# Designing a minibinder for a bS18 acetyltransferase

A tryptophan stands out on a strand of our target, the [ribosomal protein bS18]-alanine N-acetyltransferase from Bryobacterales. Around it lie acidic residues, loops and an arginine-bearing helix. The binder has 66 residues.

Target sequence, possibly a single domain: MLEADLPAVAAIQAATTHAAQWPPASYLTRESWVAELNGVVIGFLVLLPLPPGEAEVLNIAVSPDFQRRGVGRALLNRASPRTLHLEVRESNAAARAFYQSLGFQETGRRRAYYQHPSEDAILLSR

Starting binder: GLTARETEDGVIFTLPIREDKDGNSLKLRVQFPKGTITEEEMEEFVRDYEENKDEYFKDDDDLPAR

Predicted starting complex, target first:
Amino acid sequence: MLEADLPAVAAIQAATTHAAQWPPASYLTRESWVAELNGVVIGFLVLLPLPPGEAEVLNIAVSPDFQRRGVGRALLNRASPRTLHLEVRESNAAARAFYQSLGFQETGRRRAYYQHPSEDAILLSR
Amino acid sequence: GLTARETEDGVIFTLPIREDKDGNSLKLRVQFPKGTITEEEMEEFVRDYEENKDEYFKDDDDLPAR
């Protein structure tokens, strides 16, 4: 991910209800991927590597106009063969379904992990 | 295939992934910040791409709306 990608990344993130809403500029210091369709940024993946052999998914989103084209799966395959971890709000059914469709499985819960409001996290891994 | 470009800020990889049935080209691009990837890790990264590029998705393979 480059600084020039940030406007598109911000737009994709804002349009995606299951995506985390971190400041996109913070992604520039991480292992961050963009997906380009004919040179247009349509998706992104942000990873925190946890050597050896693991990483956290800090965010993944695909533009709603370009979903159903295997873009999210292609992005996550770049994290292979690492074991991937993430957390979602228990109430965020859309995010849970999205990650389950990408092969993530529930591995646990963290009590009161989120605030404002207080809520448990569902731990997902792939 | 895969291309790599060094910059002041790190290494940029561009990975051709597929063309869809309409000829649209999907590519993935990453920047590894300076000092965050070793030469050995870069070699493994390139090897993983070359060995697995045909397995990542097929035409009409999409993320379901869920």
């Amino acid at each position: 991910m480059l600084e020039a990608d940030l406007p598109a990344v911000a737009a994709i993130q804002a349009a995606t209800t299951h995506a985390a809403q971190w400041p996109p500029a913070s992604y520039l210091t991480r292992e961050s991927w963009v997906a380009e369709l004919n040179g247009v940024v349509i998706g992104f993946l942000v990873l925190l590597p946890l050597p050896p052999g693991e990483a956290e998914v800090l965010n993944i989103a695909v533009s709603p106009d370009f979903q159903r084209r295997g873009v999210g799966r292609a992005l996550l395959n770049r994290a292979s063969p690492r074991t991937l971890h993430l957390e979602v709000r228990e109430s965020n059914a859309a995010a849970r379904a999205f990650y389950q469709s990408l092969g993530f499985q529930e591995t646990g819960r963290r009590r009161a992990y989120y605030q404002h409001p207080s809520e448990d996290a569902i731990l997902l891994s792939r | 295939g895969l291309t790599a470009r060094e910059t002041e800020d790190g290494v940029i990889f561009t990975l051709p992934i597929r063309e869809d049935k309409d000829g649209n080209s999907l590519k993935l691009r990453v920047q590894f910040p300076k000092g965050t990837i070793t030469e050995e890790e870069m070699e493994e990264f390139v090897r993983d791409y070359e060995e697995n590029k045909d397995e990542y998705f097929k035409d009409d393979d999409d993320l379901p709306a869920r």

All structures here are modeled, and every effect on binding is an estimate that no experiment has checked.

At the start, the binder's third strand pairs with the target strand carrying that tryptophan, W33, while its helix reaches target R78. Each design is made from, and compared with, the best so far, called the reference. Substitutions are always in the binder, and target residues are marked as such.

## 1. What do F45T and R66N do together?

Prediction: The pair ranks level with the starting design. In the binder helix, F45 rests against target W33, which threonine hardly reaches. In the tail, R66 only grazes the target and asparagine finds no lasting partner. The pose shifts, and neither substitution is kept.

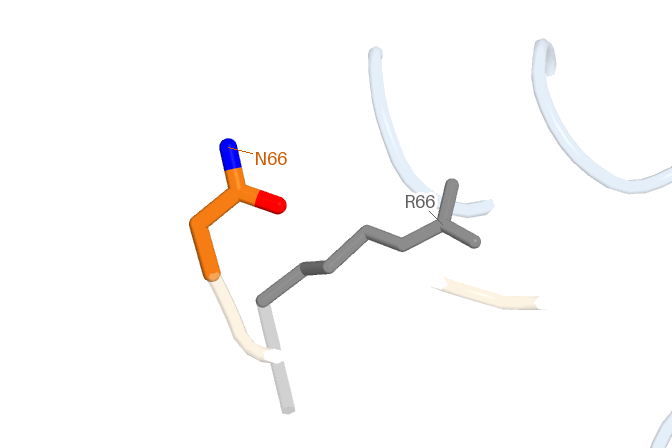
R66N, with the old binder overlaid on the new pose and no target residue in range; close-ups show old side chains gray, new ones orange and target residues blue. Each close-up shows one of several predicted models, with close polar atoms joined by dashes; a bond that most other predictions lack is treated as absent in the text.

## 2. How does Q31F fare alongside F57A?

Prediction: This design ranks better and becomes the reference. On the pairing strand, Q31 lies against target L2, whereas F31 forms a backbone hydrogen bond with target S32. Binder P33 also gains target E31, though binder L15 leaves target W33. Helix position 57 has no steady contact either way. Extended strand pairing may explain the gain, but neither substitution is tested alone.

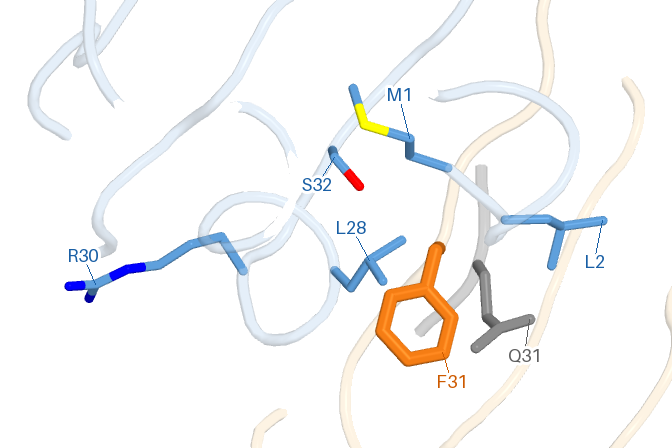
Q31F among target M1, L2, L28, R30 and S32.

## 3. Does D59E change anything?

Prediction: No real change is expected. In the helix, D59 brushes target R73 and N77, and the longer glutamate holds no contact. Binder D62 picks up target G70 and V71 without improving the ranking, so the reference stands.

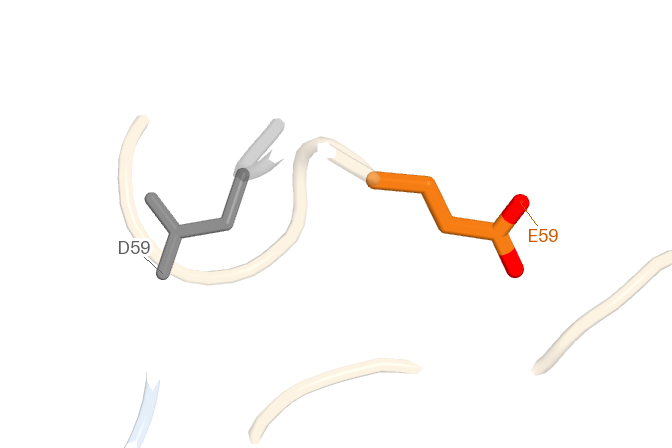
D59E, with the old binder overlaid on the new pose and no target residue in range.

## 4. What follows from R29V with P33N?

Prediction: The combination is expected to hurt badly and is dropped. R29 forms salt bridges with target D5 and E36. Valine keeps the backbone bond to target V34 but cannot pair with those charges. Farther along the strand, P33 sits against target R30 and E31, while asparagine merely skims target L28. The bond from binder F31 to target S32 also disappears. Either substitution, or both, could be responsible.

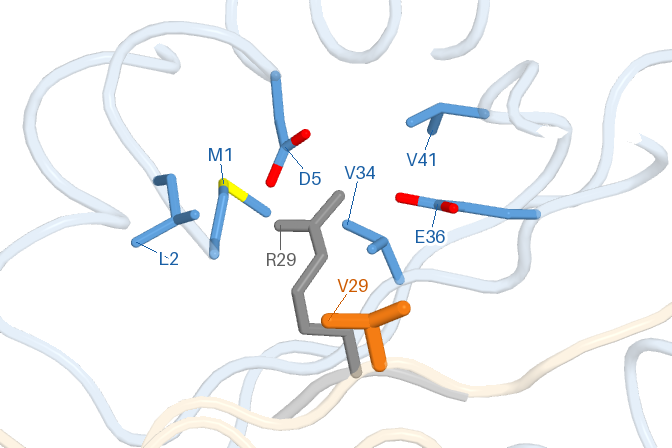
R29V with target D5, V34 and E36 among its neighbors.

## 5. Does A57Q matter?

Prediction: It is computed to be neutral and is not kept. Neither alanine nor glutamine at this helix position engages the target steadily, which probably explains the tolerance.

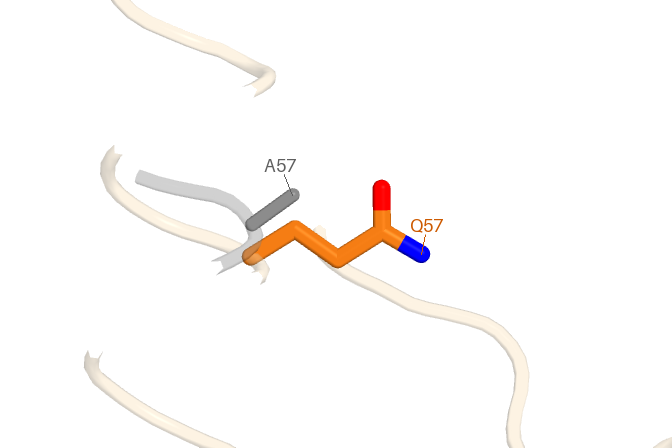
A57Q, with no target residue close enough to draw.

## 6. What happens with L63D in the tail?

Prediction: The ranking holds steady, as does the reference. L63 leans on target F98, while aspartate instead hydrogen-bonds to the backbone of target G70 through R73. A carboxylate suits the exposed amides at the start of a helix, but may only compensate for the lost hydrophobic contact.

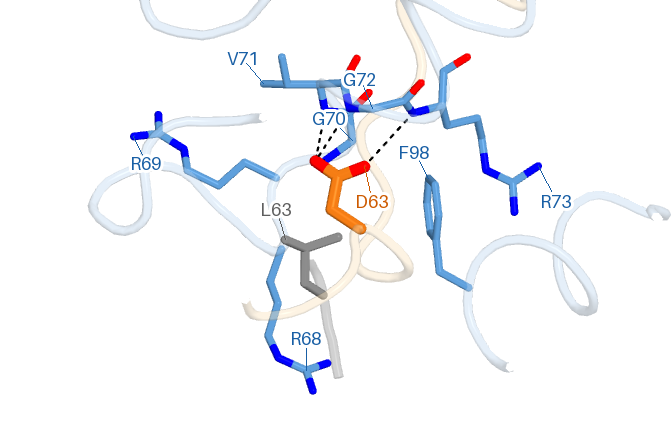
L63D near target G70 to R73 and F98, with the old binder overlaid on the new pose.

## 7. What is the effect of D61E?

Prediction: Little effect is expected, and D61 stays. This tail aspartate only skirts target R68 to G70, and glutamate makes no persistent contact, so little seems to be at stake.

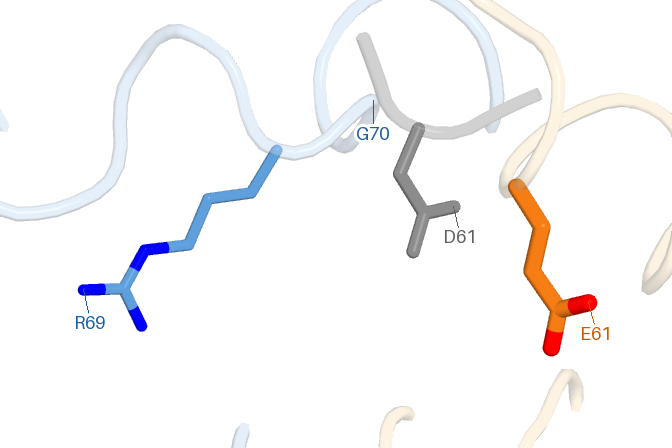
D61E beside target R69 and G70.

## 8. How does Y56L compare?

Prediction: It ranks about even and is not adopted. Leucine lies against target R78 just as tyrosine does, suggesting that this helix contact needs no aromatic ring.

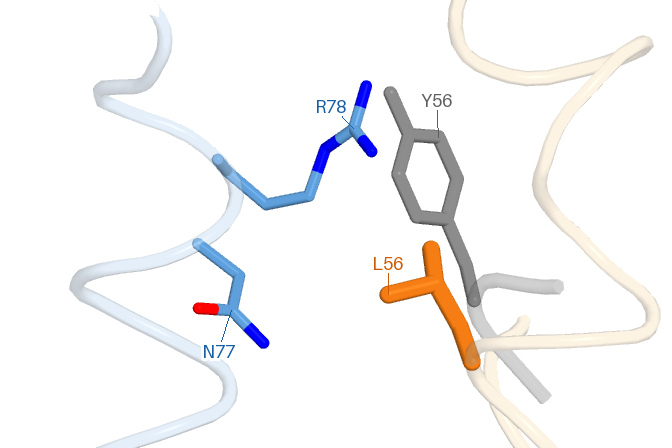
Y56L next to target N77 and R78.

## 9. What does V30Y do on the pairing strand?

Prediction: It is computed to be unfavorable, so valine remains. V30 nestles against target W33. Tyrosine spreads across target E31, S32 and W33, but the pose shifts and binder F31 loses its backbone bond to target S32. Binder F32 and P33 lose contacts too. The ring may be too bulky for the strands to pair closely.

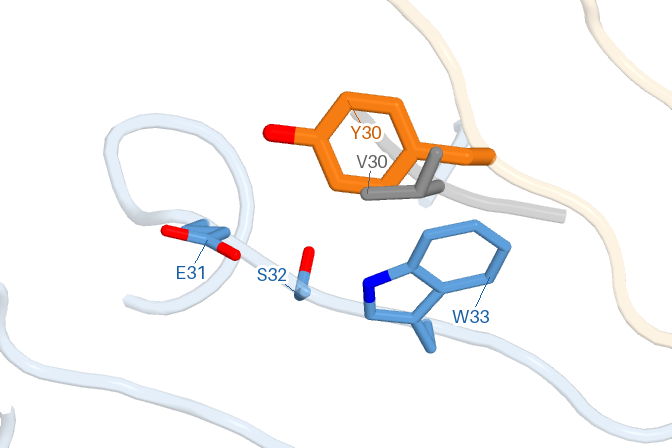
V30Y against target E31, S32 and W33.

## 10. Does S25Y make a difference?

Prediction: The design ties with the reference, which is retained. Both residues hydrogen-bond to target N38 through their backbone, so the side chain seems to matter little here.

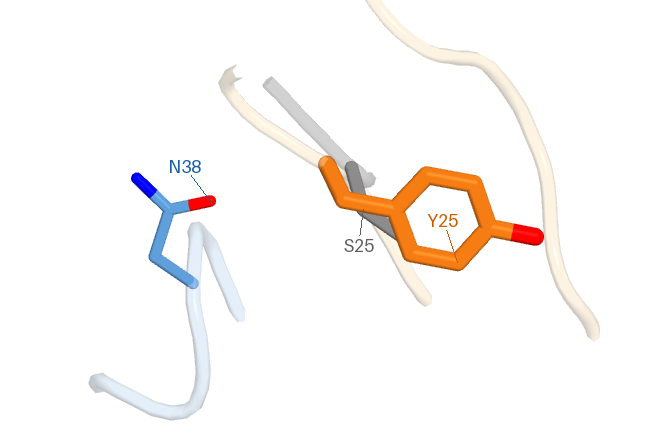
S25Y beside target N38.

## 11. How does V30N fare?

Prediction: It ranks worse and is discarded. Asparagine keeps valine's contact with target W33 and adds a hydrogen bond to the backbone of target S32, but binder P33 loses target R30 and E31. Taken with V30Y, this suggests a preference for a compact, nonpolar residue that suits a strand.

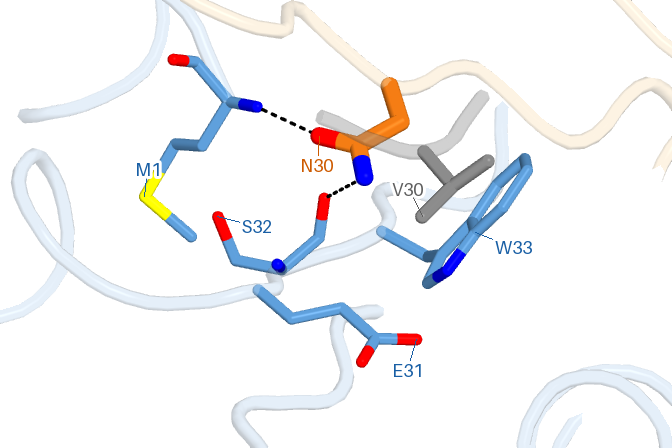
V30N near target M1, E31, S32 and W33.

## 12. What does D60F do at the end of the helix?

Prediction: It is expected to help, and it becomes the reference. D60 offers a backbone hydrogen bond to target R73. Phenylalanine instead settles on target V71 and A74, and binder D59 joins it at target A74. Covering this nonpolar patch plausibly outweighs the contacts lost between binder R18 and target R69 and between binder L28 and target L75.

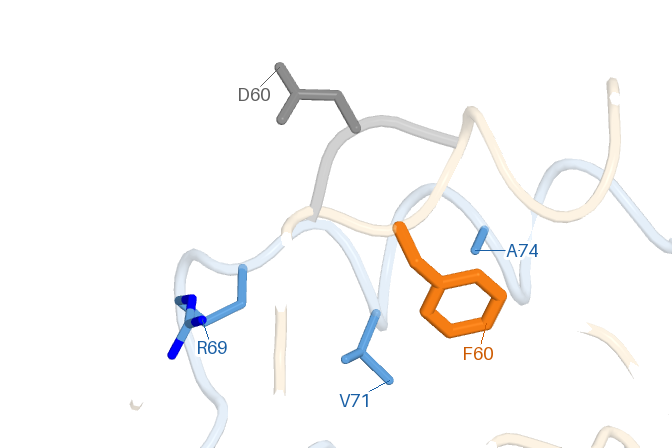
D60F near target R69, V71 and A74, with the old binder overlaid on the new pose.

## 13. What about D59I with L63D?

Prediction: Together they are expected to hurt, and both are dropped. D59 now hydrogen-bonds to target N77 and forms a salt bridge with target R78, while isoleucine keeps only the contact with target A74. L63 now rests on target R69 and V71, which aspartate abandons, and binder D61 lets go of target R69. L63D was neutral earlier, but in different surroundings, so the cost cannot be assigned to D59I alone.

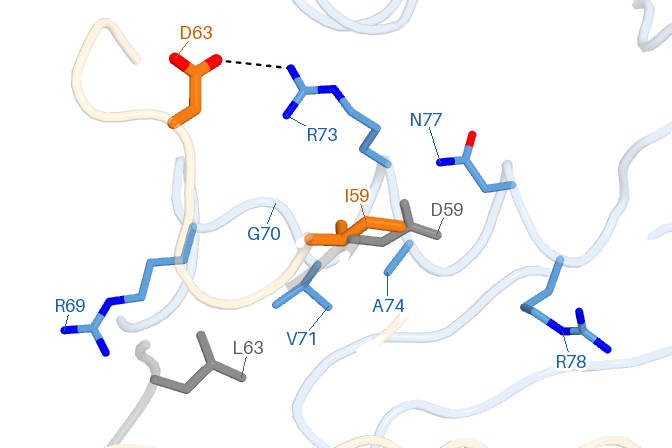
D59I and L63D near target R69, V71, A74, N77 and R78.

## 14. How do F45V and F60N combine?

Prediction: They rank far worse, leaving the reference in place. Valine scarcely reaches target W33, where F45 sits, and asparagine gives up F60's hold on target V71 and A74. The pose shifts, and binder D59 loses target A74 and N77. The earlier tolerance of F45T and gain from D60F point toward position 60, though this design does not separate the two.

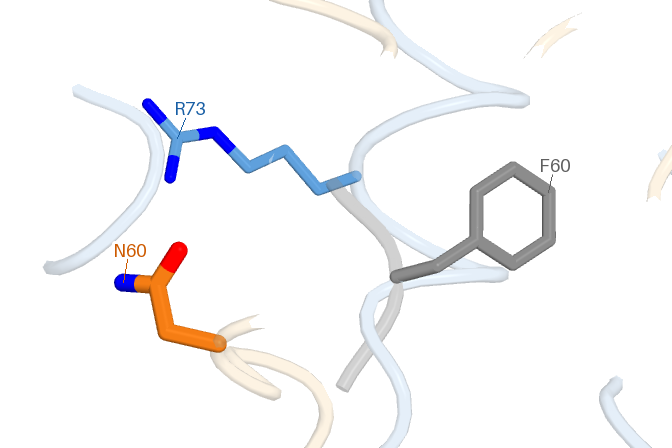
F60N near target R73, with the old binder overlaid on the new pose.

## 15. Does I12V register?

Prediction: It is computed to be about neutral and is not kept. On the binder's second strand, valine reaches target L2 as isoleucine does. Binder D59 loses its salt bridge to target R78, so that bridge may be dispensable.

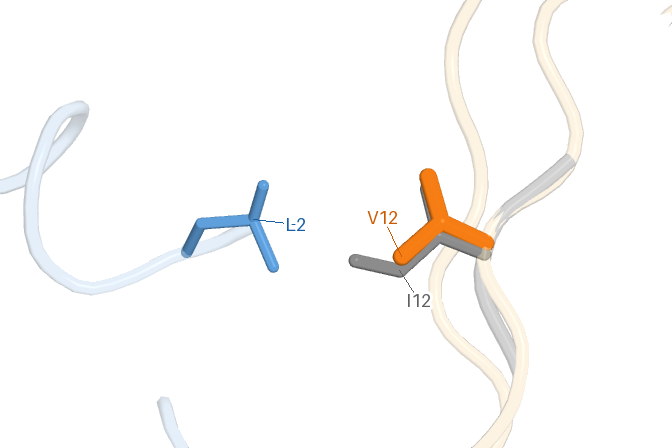
I12V beside target L2.

## 16. What do L63I and R66F bring to the tail?

Prediction: The ranking barely moves, and the reference stays. Position 63 trades target R69 for target F66 while keeping target V71. The new phenylalanine meets target L37, where arginine only grazed target D65. These gains may be offset by losses, including binder F60's contact with target V71 and binder Y56's hydrogen bond to target R78.

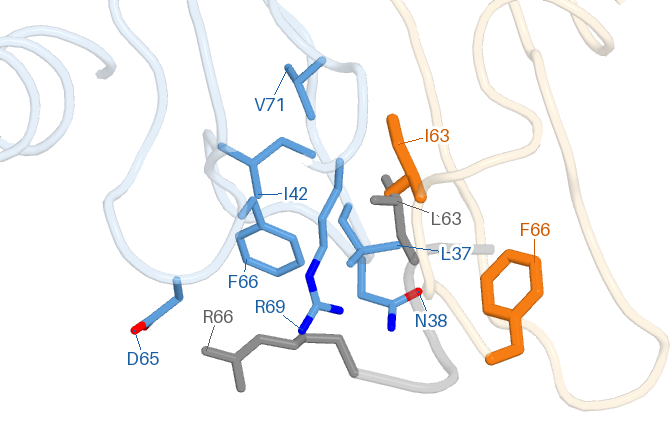
L63I and R66F near target L37, F66, R69 and V71.

## 17. What is the result of L28S?

Prediction: It is computed to be unfavorable, and leucine is retained. From the pairing strand, binder L28 lies against target A35 and R78. Serine swaps these contacts for a hydrogen bond to the backbone of target V34, probably leaving the space between the target's strand and helix underfilled.

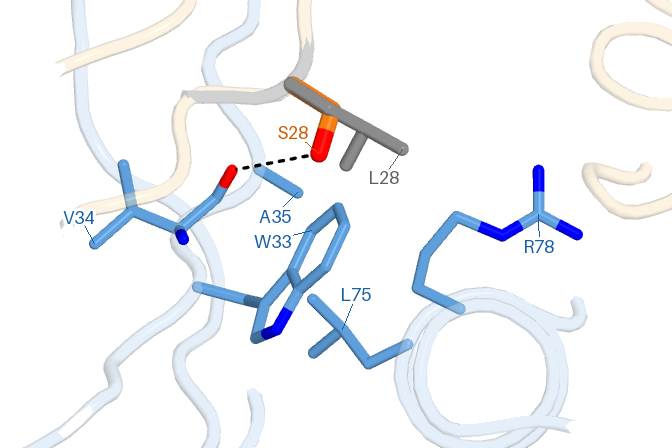
Binder L28S among target W33, V34, A35, L75 and R78.

## 18. How do S25N and F32H compare?

Prediction: No appreciable change is expected, and neither is kept. Asparagine preserves serine's backbone bonds to target N38, and histidine lies against target E31 as phenylalanine does.

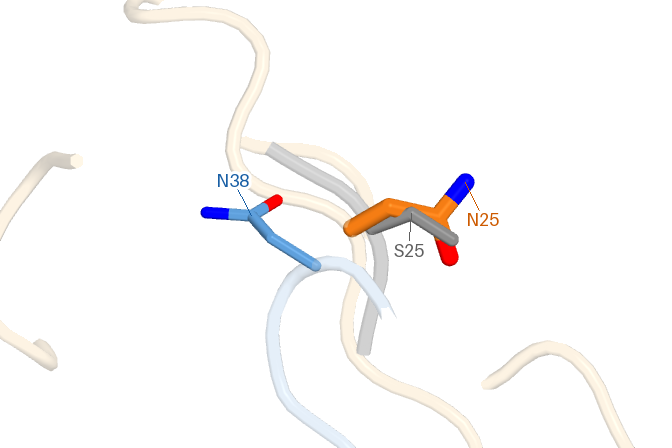
S25N beside target N38.

## 19. What comes of L63V with A65L?

Prediction: The pair ranks better and becomes the reference. Position 63 moves from target R69 and V71 to target F66. Where A65 has no steady contact, leucine rests on target L37 and bonds through its backbone to target N38. Binder L26 also gains target L37, although binder F60 loses target V71. The tail plausibly benefits from covering this hydrophobic surface, but the credit cannot be divided.

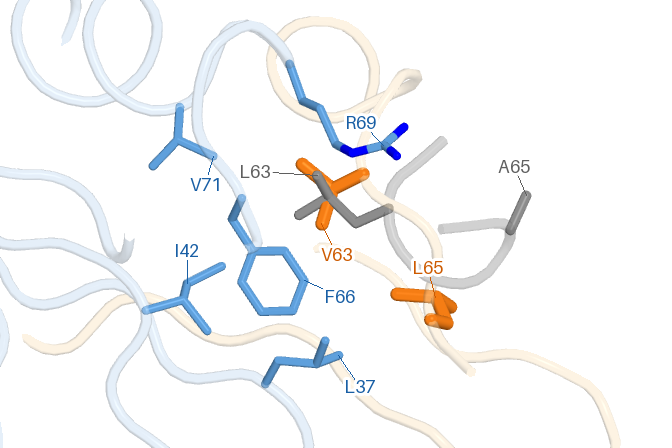
L63V and A65L near target L37, I42, F66, R69 and V71.

## What this target wants

The best design carries Q31F, F57A, D60F, L63V and A65L. It ranks far better than the start, and its interface is predicted with confidence.

Final binder: GLTARETEDGVIFTLPIREDKDGNSLKLRVFFPKGTITEEEMEEFVRDYEENKDEYAKDFDDVPLR

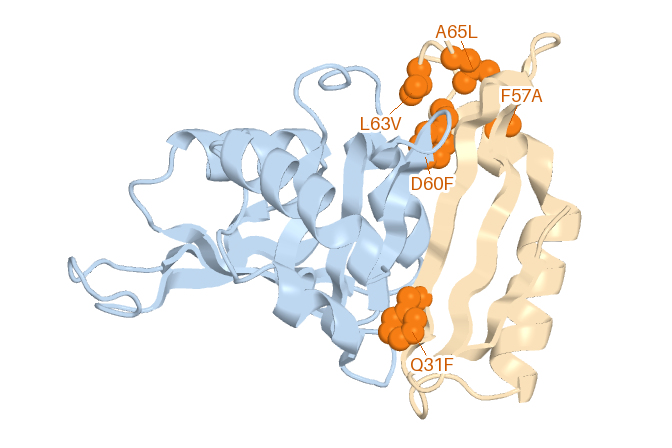
The final complex, with the target pale blue, the binder pale orange and side chains that differ from the start as orange spheres.

The predictions favor a binder strand whose positions 25, 27, 29 and 31 pair with the backbone of target N38, E36, V34 and S32. Along it, they favor leucine at 28 against target A35 and R78, and a compact hydrophobe at 30 against target W33. R29, facing target D5 and E36, and P33 appear worth keeping, though they are only tested together.

Beyond the strand, the models favor phenylalanine at 60 over target A74 and, as a pair, aliphatic residues at 63 and 65 on target F66 and L37. With less certainty, they support aspartate at 59 near target N77 and R78. Binder positions 12, 25, 32, 56, 57 and 61 tolerate the substitutions tried.

The predictions argue against bulky or polar residues at 30, a small polar one at 28, and stripping the ring from 60. At 28 and 30, an extra hydrogen bond is not expected to make up for a poorer fit.